How can an antibody grip a surface where small polar side chains sit among greasy ones? Our target, an HMA domain-containing protein from Acidobacteriaceae, posed that problem with a helical face and adjoining loops that mixed threonines and cysteines with hydrophobic and charged residues.

The target sequence was: MFRRKFLQLATLASAGALAPMDALATVKTATYHVKGFSCITCATGLDTMLAKEKGIQSSKSTYPEGLVKVAYDPKQTNERSIVAFITDLGFTVDSNPA

The starting antibody Fv was: VH: QVQLVQSGAEVKKPGASVKVSCKASGYTFTRYHISWVRQAPGQGLEWMGVILIDGVLKYAQKLQGRVTMTTDTSTSTAYMELRSLRSDDTAVYYCARDLSRPGDVWGQGTTVTVSS VL: DIQMTQSPSSLSASVGDRVTITCRASEDISDALSWYQQKPGKAPKLLIYAADNLQTGVPSRFSGSGSGTDFTLTISSLQPEDFATYYCQQLYGPPTFGQGTKLEIK

This is the structural model for those sequences.
């Protein structure tokens, strides 16, 4: 778990020089409140489907709270597309995340 | 049209096995769990188990060891096999799909009669 | 296993009546409860999911309420097509159904 680092790769102790890691961070996170979690297997199913989508690095859904935390590459996807995908699976995305 | 269509009625003797099929159409088969539910004559619904979309199987504890649930994604078909049949396995067997809304689509049911 | 107890087991009512069916869970199941309608010889039909969400195509006279252990299905004005058996199901743990409530014409 690396909140302090924004490199896509573990860093390089190269013989030449070290670049600042902040300039290469490409992963964003978003948290959604989702309704329609009628069972724990719904949360697991949503995470499984999200993990297969282009640009999604990971997803963690919590039952029964309905929090869905998604890590994504903003060069490959965006929040509008993520919300549309969740809705297409039959879930309802509530207002802004907490 | 989203549909689950099940195989036809079966009559079996005690000790035999039965395999019921459930063919999906009108939706992406691999996006939903498939659960199985049975109903003995004049009685309520009994959950038997589920195949999750990631392939994980969960069976009702009382059926553990006698039931096998599988899928064939190339034909969009789920299967439930119940072995070592007894007379109290006489029931209508249903498949249903689950994700955000459990049992939003059900098969029409398959009657299995176990008698000597 | 989480046990679901429905009340009443059977009920006679007239068209236009308000009908209430309850489901009690043996432990806290949050809102992980669905309601189904079943007519003789037919598969169950989903009415309500997540305790209080109306399924698409289900008439608005049906509603669900509750969380935790006590849940209610209400039909605000009974219609002839509503005579059926109703089941609740919890999906918090390994799914279990209530024993059913048969709703008959008076």
């Amino acid at each position: 778990m690396f909140r302090r680092k924004f490199l896509q790769l573990a860093t390089l102790a190269s013989a030449g020089a070290l670049a600042p890691m902040d300039a290469l961070a490409t992963v964003k996170t978003a948290t959604y409140h989702v309704k329609g979690f009628s069972c724990i297997t719904c949360a697991t199913g949503l995470d499984t489907m999200l993990a297969k989508e282009k640009g999604i690095q990971s997803s963690k859904s919590t039952y029964p709270e309905g929090l869905v935390k998604v890590a994504y590459d903003p060069k490959q996807t965006n929040e509008r597309s993520i919300v549309a995908f969740i809705t297409d699976l039959g879930f309802t995305v509530d207002s802004n995340p907490a | 049209q989203v549909q689950l269509v099940q195989s036809g009625a079966e009559v079996k003797k005690p000790g035999a096995s039965v395999k019921v099929s459930c063919k999906a159409s009108g939706y992406t088969f691999t996006r939903y769990h498939i659960s199985w539910v049975r109903q003995a004559p004049g009685q309520g619904l009994e959950w038997m188990g589920v195949i999750l979309i990631d392939g994980v199987l969960k069976y009702a504890q009382k059926l553990q060891g006698r039931v096998t649930m599988t899928t064939d994604t190339s034909t969009s078909t789920a299967y439930m096999e119940l072995r070592s049949l007894r007379s109290d396995d006489t029931a209508v067997y249903y498949c249903a799909r689950d994700l955000s809304r459990p049992g939003d689509v059900w098969g029409q049911g398959t009657t299995v009669t176990v008698s000597s | 296993d989480i046990q679901m107890t429905q009340s009443p087991s059977s009920l006679s009512a007239s068209v236009g009546d308000r009908v209430t069916i309850t489901c009690r869970a043996s432990e806290d199941i949050s809102d992980a409860l669905s309601w189904y309608q079943q007519k003789p010889g037919k598969a169950p039909k989903l009415l309500i999911y997540a305790a209080d969400n109306l399924q698409t195509g289900v008439p608005s006279r049906f509603s669900g309420s509750g969380s935790g252990t006590d849940f209610t299905l209400t039909i605000s004005s009974l219609q002839p097509e509503d005579f059926a058996t109703y089941y609740c199901q919890q999906l918090y743990g390994p799914p279990t159904f209530g024993q059913g409530t048969k709703l008959e014409i008076k």

Every statement about binding here is a prediction, resting on computed structures rather than measurements. Numbering runs sequentially along each chain, and residues not marked heavy-chain or light-chain belong to the target. Each variant was built on the best design so far, the reference, and compared with it.

## Light-chain position 50

Light-chain A50L was predicted to be tolerated. Alanine had touched S38, and leucine extended that contact to G36 and F37. The wider reach brought no net benefit, so the starting design remained the reference.

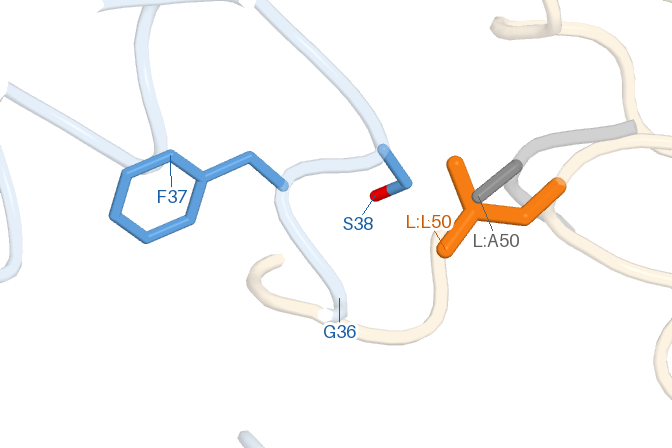
Light-chain A50L beside G36, F37 and S38, with the old side chain gray, the new one orange and target residues blue. Only one of the repeated predictions is pictured each time, with dashes for its possible hydrogen bonds; the text goes by what most predictions agree on, which may be fewer bonds.

## Heavy-chain position 102

Heavy-chain P102V left predicted binding about the same. Proline had rested against S38, whereas valine met C39. One small nonpolar contact apparently substituted for another, and proline stayed.

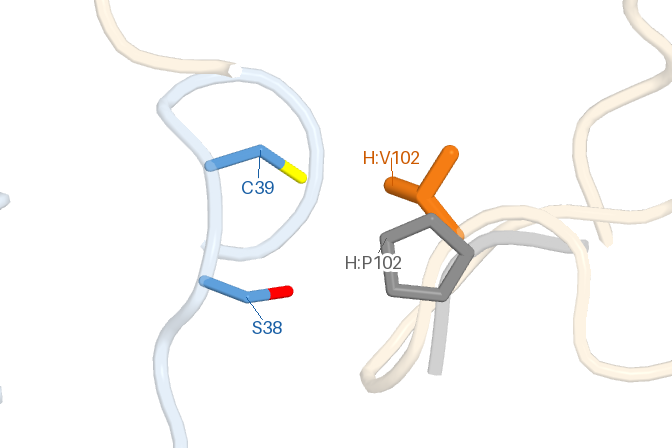
Heavy-chain P102V near S38 and C39.

## Replacements in both chains

Heavy-chain D54Y with light-chain I29L+A32V+Y92D gave a predicted loss. Light-chain Y92 had packed against Y63, while the other original residues only grazed the target. The variant could not be placed reliably, leaving the cause unresolved, and it was dropped.

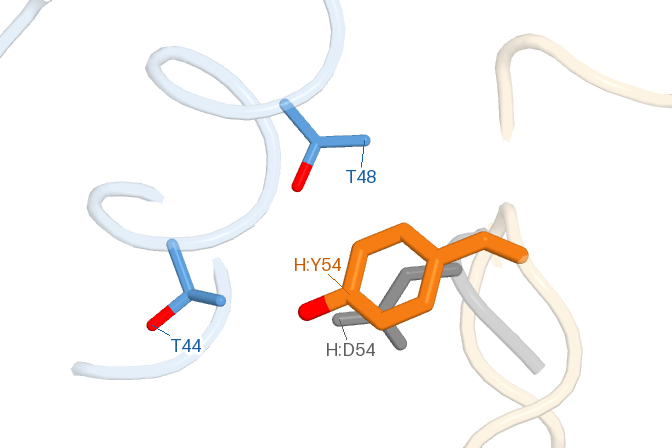
Heavy-chain D54Y near T44 and T48, with the variant laid onto the earlier pose.

## The first and second heavy-chain loops

With heavy-chain Y32K+H33Q+L52I, the modelled interface improved. Tyrosine had merely brushed L89, but lysine hydrogen-bonded to its backbone. Glutamine replaced histidine's packing and backbone bond at T41 with a hydrogen bond of its own to that residue. Isoleucine lay against T44 and T48, where leucine had met T41.

Salt bridges also appeared, from heavy-chain R31 to E53 and heavy-chain D54 to K52. No single replacement could take the credit, and the whole set became the reference.

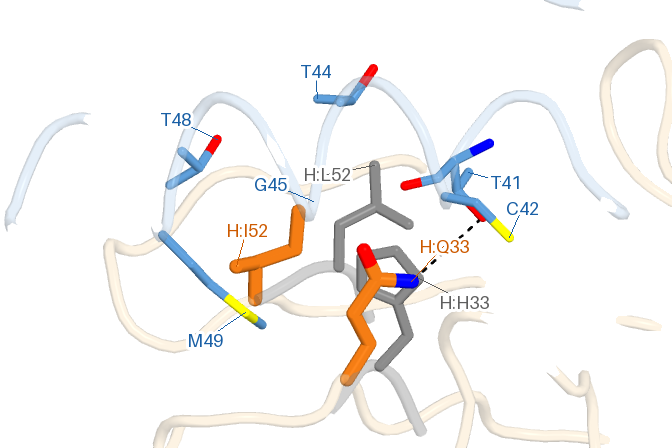
Heavy-chain H33Q+L52I beside T41, T44 and T48.

## Heavy-chain position 100

Heavy-chain S100N was predicted to be advantageous and was carried forward. Like serine, asparagine hydrogen-bonded to the G90 backbone and packed against G90 and F91, although the main-chain bond to S38 disappeared. Heavy-chain R31 gained a salt bridge to D88, which may have helped; the local contacts alone did not explain the gain.

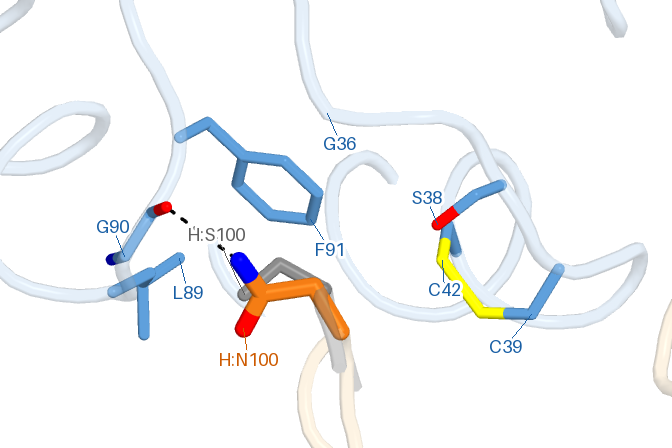
Heavy-chain S100N among S38, L89, G90 and F91.

## Leucine at heavy-chain 52

The reversion heavy-chain I52L was less likely to bind, by the model. Isoleucine had packed against T48, but leucine only skimmed T44, and heavy-chain L99 lost contact with L89. Since these residues are isomers, the position of the branch probably mattered. Isoleucine stayed.

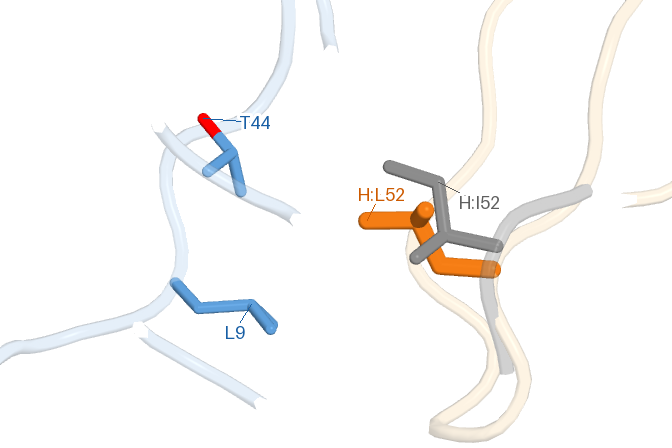
Heavy-chain I52L near L9 and T44, with the old binder laid onto the new pose.

## Heavy-chain 31 and 58, light-chain 91

Heavy-chain R31I+K58W with light-chain L91Y produced a large predicted loss. The arginine had paired with E53 and D88 and packed against F85 and L89, while the lysine scarcely reached I40. The leucine had touched C39 and shared a main-chain hydrogen bond with I40. No dependable pose emerged to apportion blame, and the set was discarded.

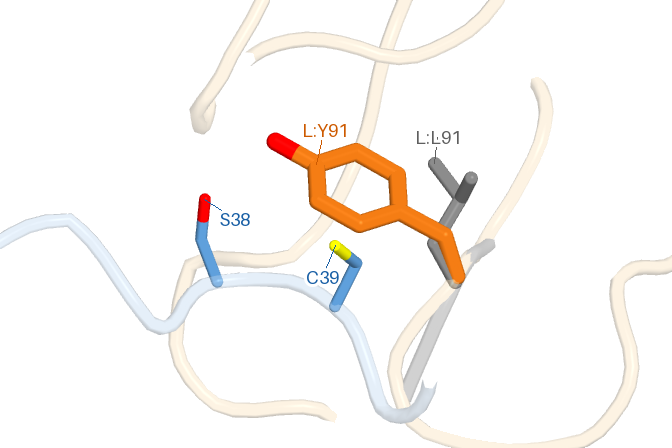
Light-chain L91Y near S38 and C39, with the variant laid onto the earlier pose.

## Arginine at heavy-chain 52

Heavy-chain I52R was predicted to diminish binding. Packing moved from T48 to T41 and the pose shifted. Despite new contacts elsewhere, heavy-chain Q33 lost its bond to T41 and heavy-chain R31 its bridge to E53. A long, charged side chain seemed poorly suited here, and it was not kept.

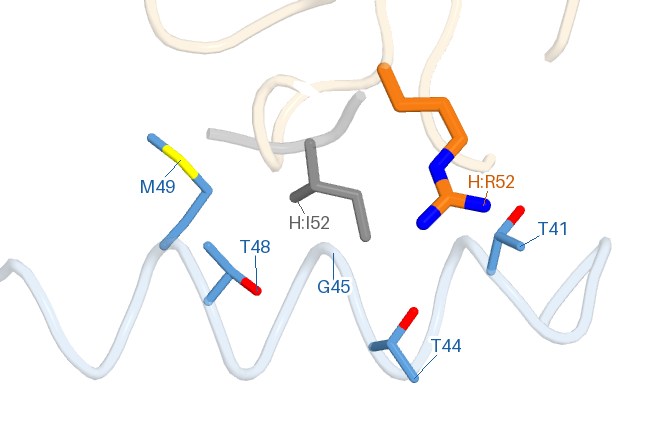
Heavy-chain I52R beside T41, T44 and T48.

## Heavy-chain position 31

Heavy-chain R31V was predicted to be severely damaging. Valine kept contact with L89, but gave up F85 and the salt bridges to E53 and D88. Arginine offers a long aliphatic stem and a charged tip, and this patch plausibly used both. The reference stood.

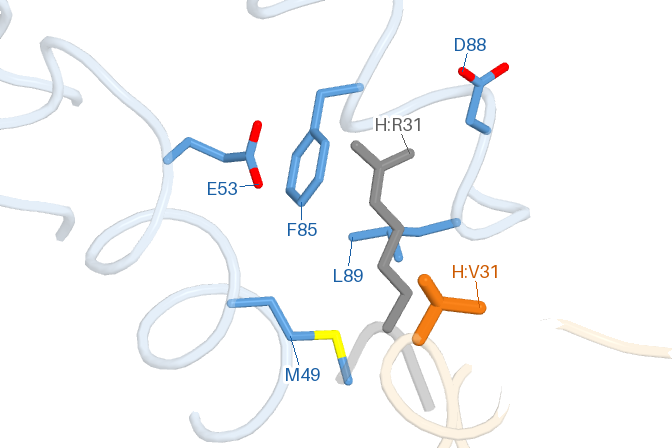
Heavy-chain R31V near E53, F85, D88 and L89.

## Tyrosine at heavy-chain 52

The modelled interface deteriorated with heavy-chain I52Y. The ring reached beyond isoleucine's T48 contact to M49 and K52. As with arginine, however, the links from heavy-chain Q33 to T41 and heavy-chain R31 to E53 vanished. Extra bulk may have unsettled its neighbours, so isoleucine remained.

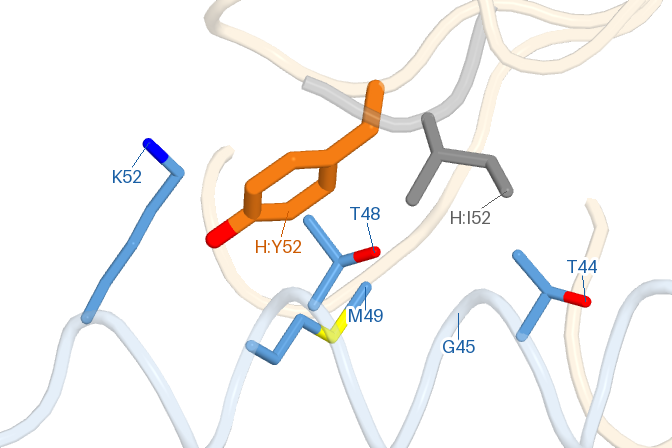
Heavy-chain I52Y beside T48, M49 and K52.

## Heavy-chain position 99

Heavy-chain L99P was much less likely to bind, by the model, and was rejected. Leucine had nestled against M49, L89 and F91, whereas proline only grazed C42, L89 and F91. Heavy-chain R31 also lost its bridge to D88. Proline probably fell short of this hydrophobic patch, and its ring may have distorted the loop.

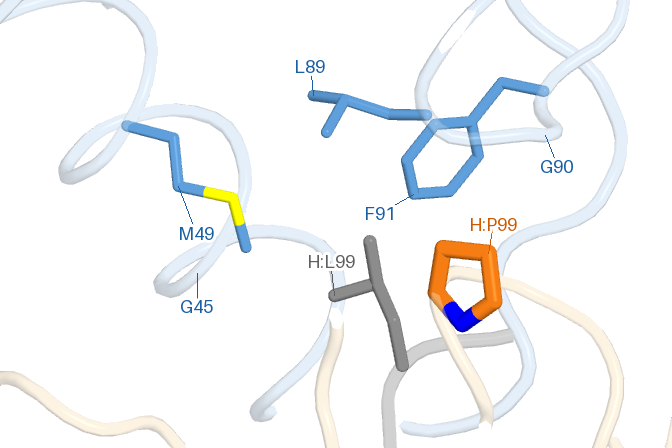
Heavy-chain L99P near M49, L89 and F91.

## Heavy-chain 57, 58 and 103, light-chain 32

Heavy-chain L57H+K58F+G103A with light-chain A32G brought a predicted gain and became the reference. Where lysine had hardly touched I40, phenylalanine packed against T41, T44 and the N-terminal residues F6, L7 and A10. Heavy-chain positions 57 and 103 made no lasting contact before or after, and the light-chain glycine gave up alanine's packing on S38.

Heavy-chain R31 lost its bridge to E53. The new aromatic packing was a plausible source of the gain, but it was never tested alone.

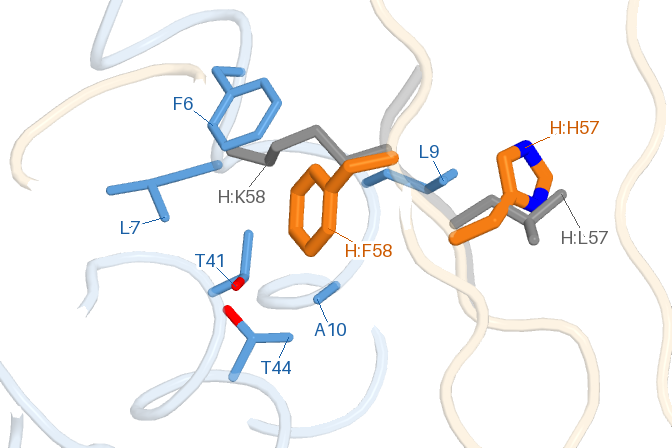
Heavy-chain L57H+K58F near F6, L7, A10, T41 and T44, with the old binder laid onto the new pose.

## Heavy-chain 33, 58 and 100

Heavy-chain Q33H+F58L+N100S was predicted to diminish binding sharply. Histidine touched T41 without glutamine's hydrogen bond, and leucine retained almost none of phenylalanine's packing. Serine bonded to the L89 and G90 backbones but lacked the main-chain bond to S38 that asparagine made in this reference. Any of these could have contributed, and none was kept.

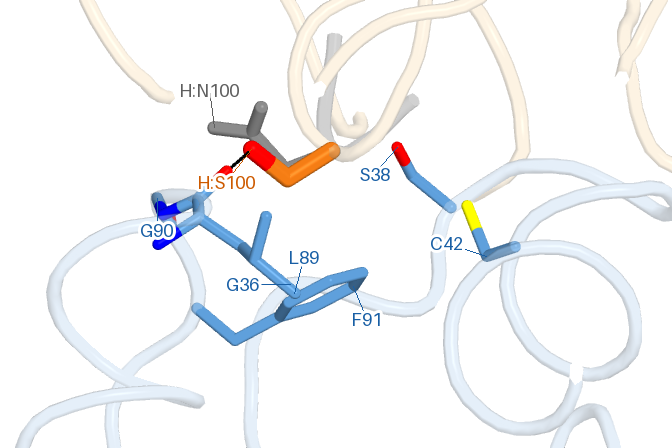
Heavy-chain N100S among S38, L89, G90 and F91.

## Heavy-chain position 32

A large predicted loss followed heavy-chain K32L. Lysine had hydrogen-bonded to the L89 backbone, which a leucine side chain cannot do, and leucine only brushed M49. The position seemed to prefer a long, polar residue, so lysine stayed.

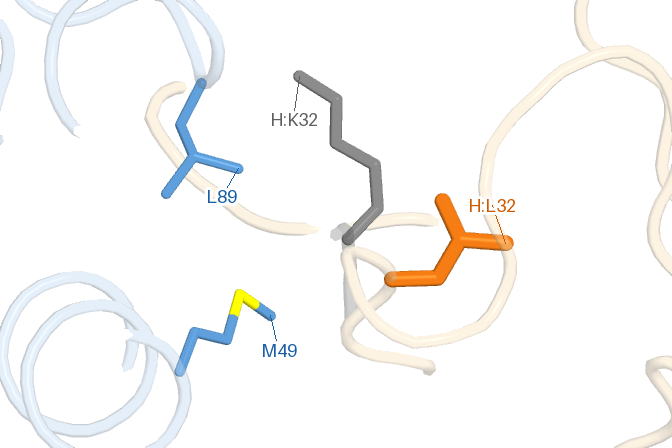
Heavy-chain K32L near M49 and L89.

## Heavy-chain 33 and 53, light-chain 50 and 94

The modelled interface deteriorated greatly with heavy-chain Q33H+I53F and light-chain A50E+P94V. Histidine traded the T41 hydrogen bond for packing on C42. Phenylalanine kept M49 but left T48 and K52 for G45, L89 and F91. Glutamate made a new contact with P64, while valine lost proline's hold on F2 and F6. The pose shifted, obscuring individual effects, and the reference was retained.

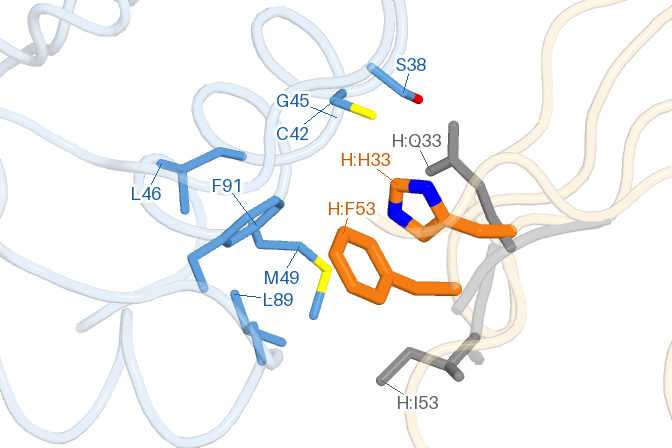
Heavy-chain Q33H+I53F near C42, M49, L89 and F91, with the old binder laid onto the new pose.

## Heavy-chain position 98

Heavy-chain D98E was predicted to boost binding and was kept. Aspartate had made no persistent contact, and the longer glutamate just reached C39 and T41. Meanwhile heavy-chain K32 lost its bond to L89, and heavy-chain F58 left F6 and L7, suggesting those contacts were dispensable. The contacts offered no clear reason for the gain.

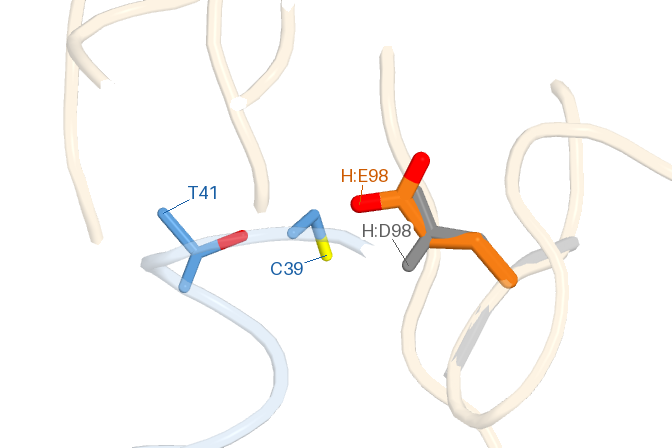
Heavy-chain D98E near C39 and T41.

## The resulting design

That last variant was the best overall, with a confidently modelled interface and a large predicted gain over the start. It carried heavy-chain Y32K+H33Q+L52I+L57H+K58F+D98E+S100N+G103A and light-chain A32G.

Its sequence was: VH: QVQLVQSGAEVKKPGASVKVSCKASGYTFTRKQISWVRQAPGQGLEWMGVIIIDGVHFYAQKLQGRVTMTTDTSTSTAYMELRSLRSDDTAVYYCARELNRPADVWGQGTTVTVSS VL: DIQMTQSPSSLSASVGDRVTITCRASEDISDGLSWYQQKPGKAPKLLIYAADNLQTGVPSRFSGSGSGTDFTLTISSLQPEDFATYYCQQLYGPPTFGQGTKLEIK

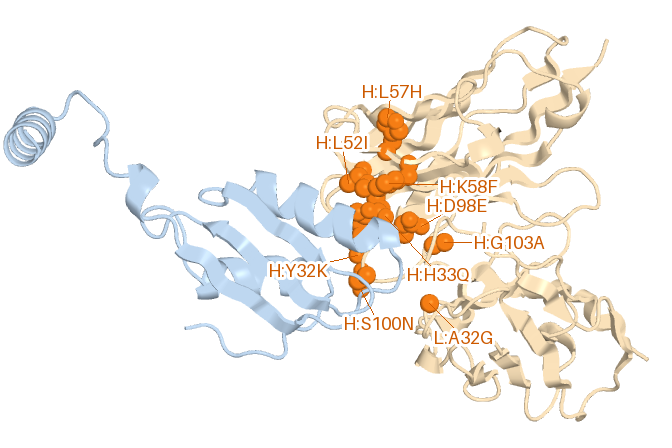
The final complex, with the target pale blue, the binder pale orange and side chains that differ from the start as orange spheres.

So what did this target want? The predictions favored hydrophobic packing flanked by polar side chains. Heavy-chain L99 covered the patch around M49, L89 and F91, and compact, branched heavy-chain I52 lay along T44, G45 and T48. Heavy-chain R31 offered a long side chain to F85 and L89, though its salt bridges were absent by the end. Single replacements also supported heavy-chain K32, E98 and N100, the last bonding to the G90 backbone.

With less direct evidence, the model favored an amide at heavy-chain 33 for T41, an aromatic ring at heavy-chain 58 for T41 and T44, and heavy-chain I53 and D54 beside K52. Light-chain L91 and Y92 held the loops at C39 and Y63.

The predictions argued against valine at heavy-chain 31, leucine at 32, proline at 99, and leucine, arginine or tyrosine at 52. Touching more of the target was not enough: a side chain also had to fit alongside its neighbours.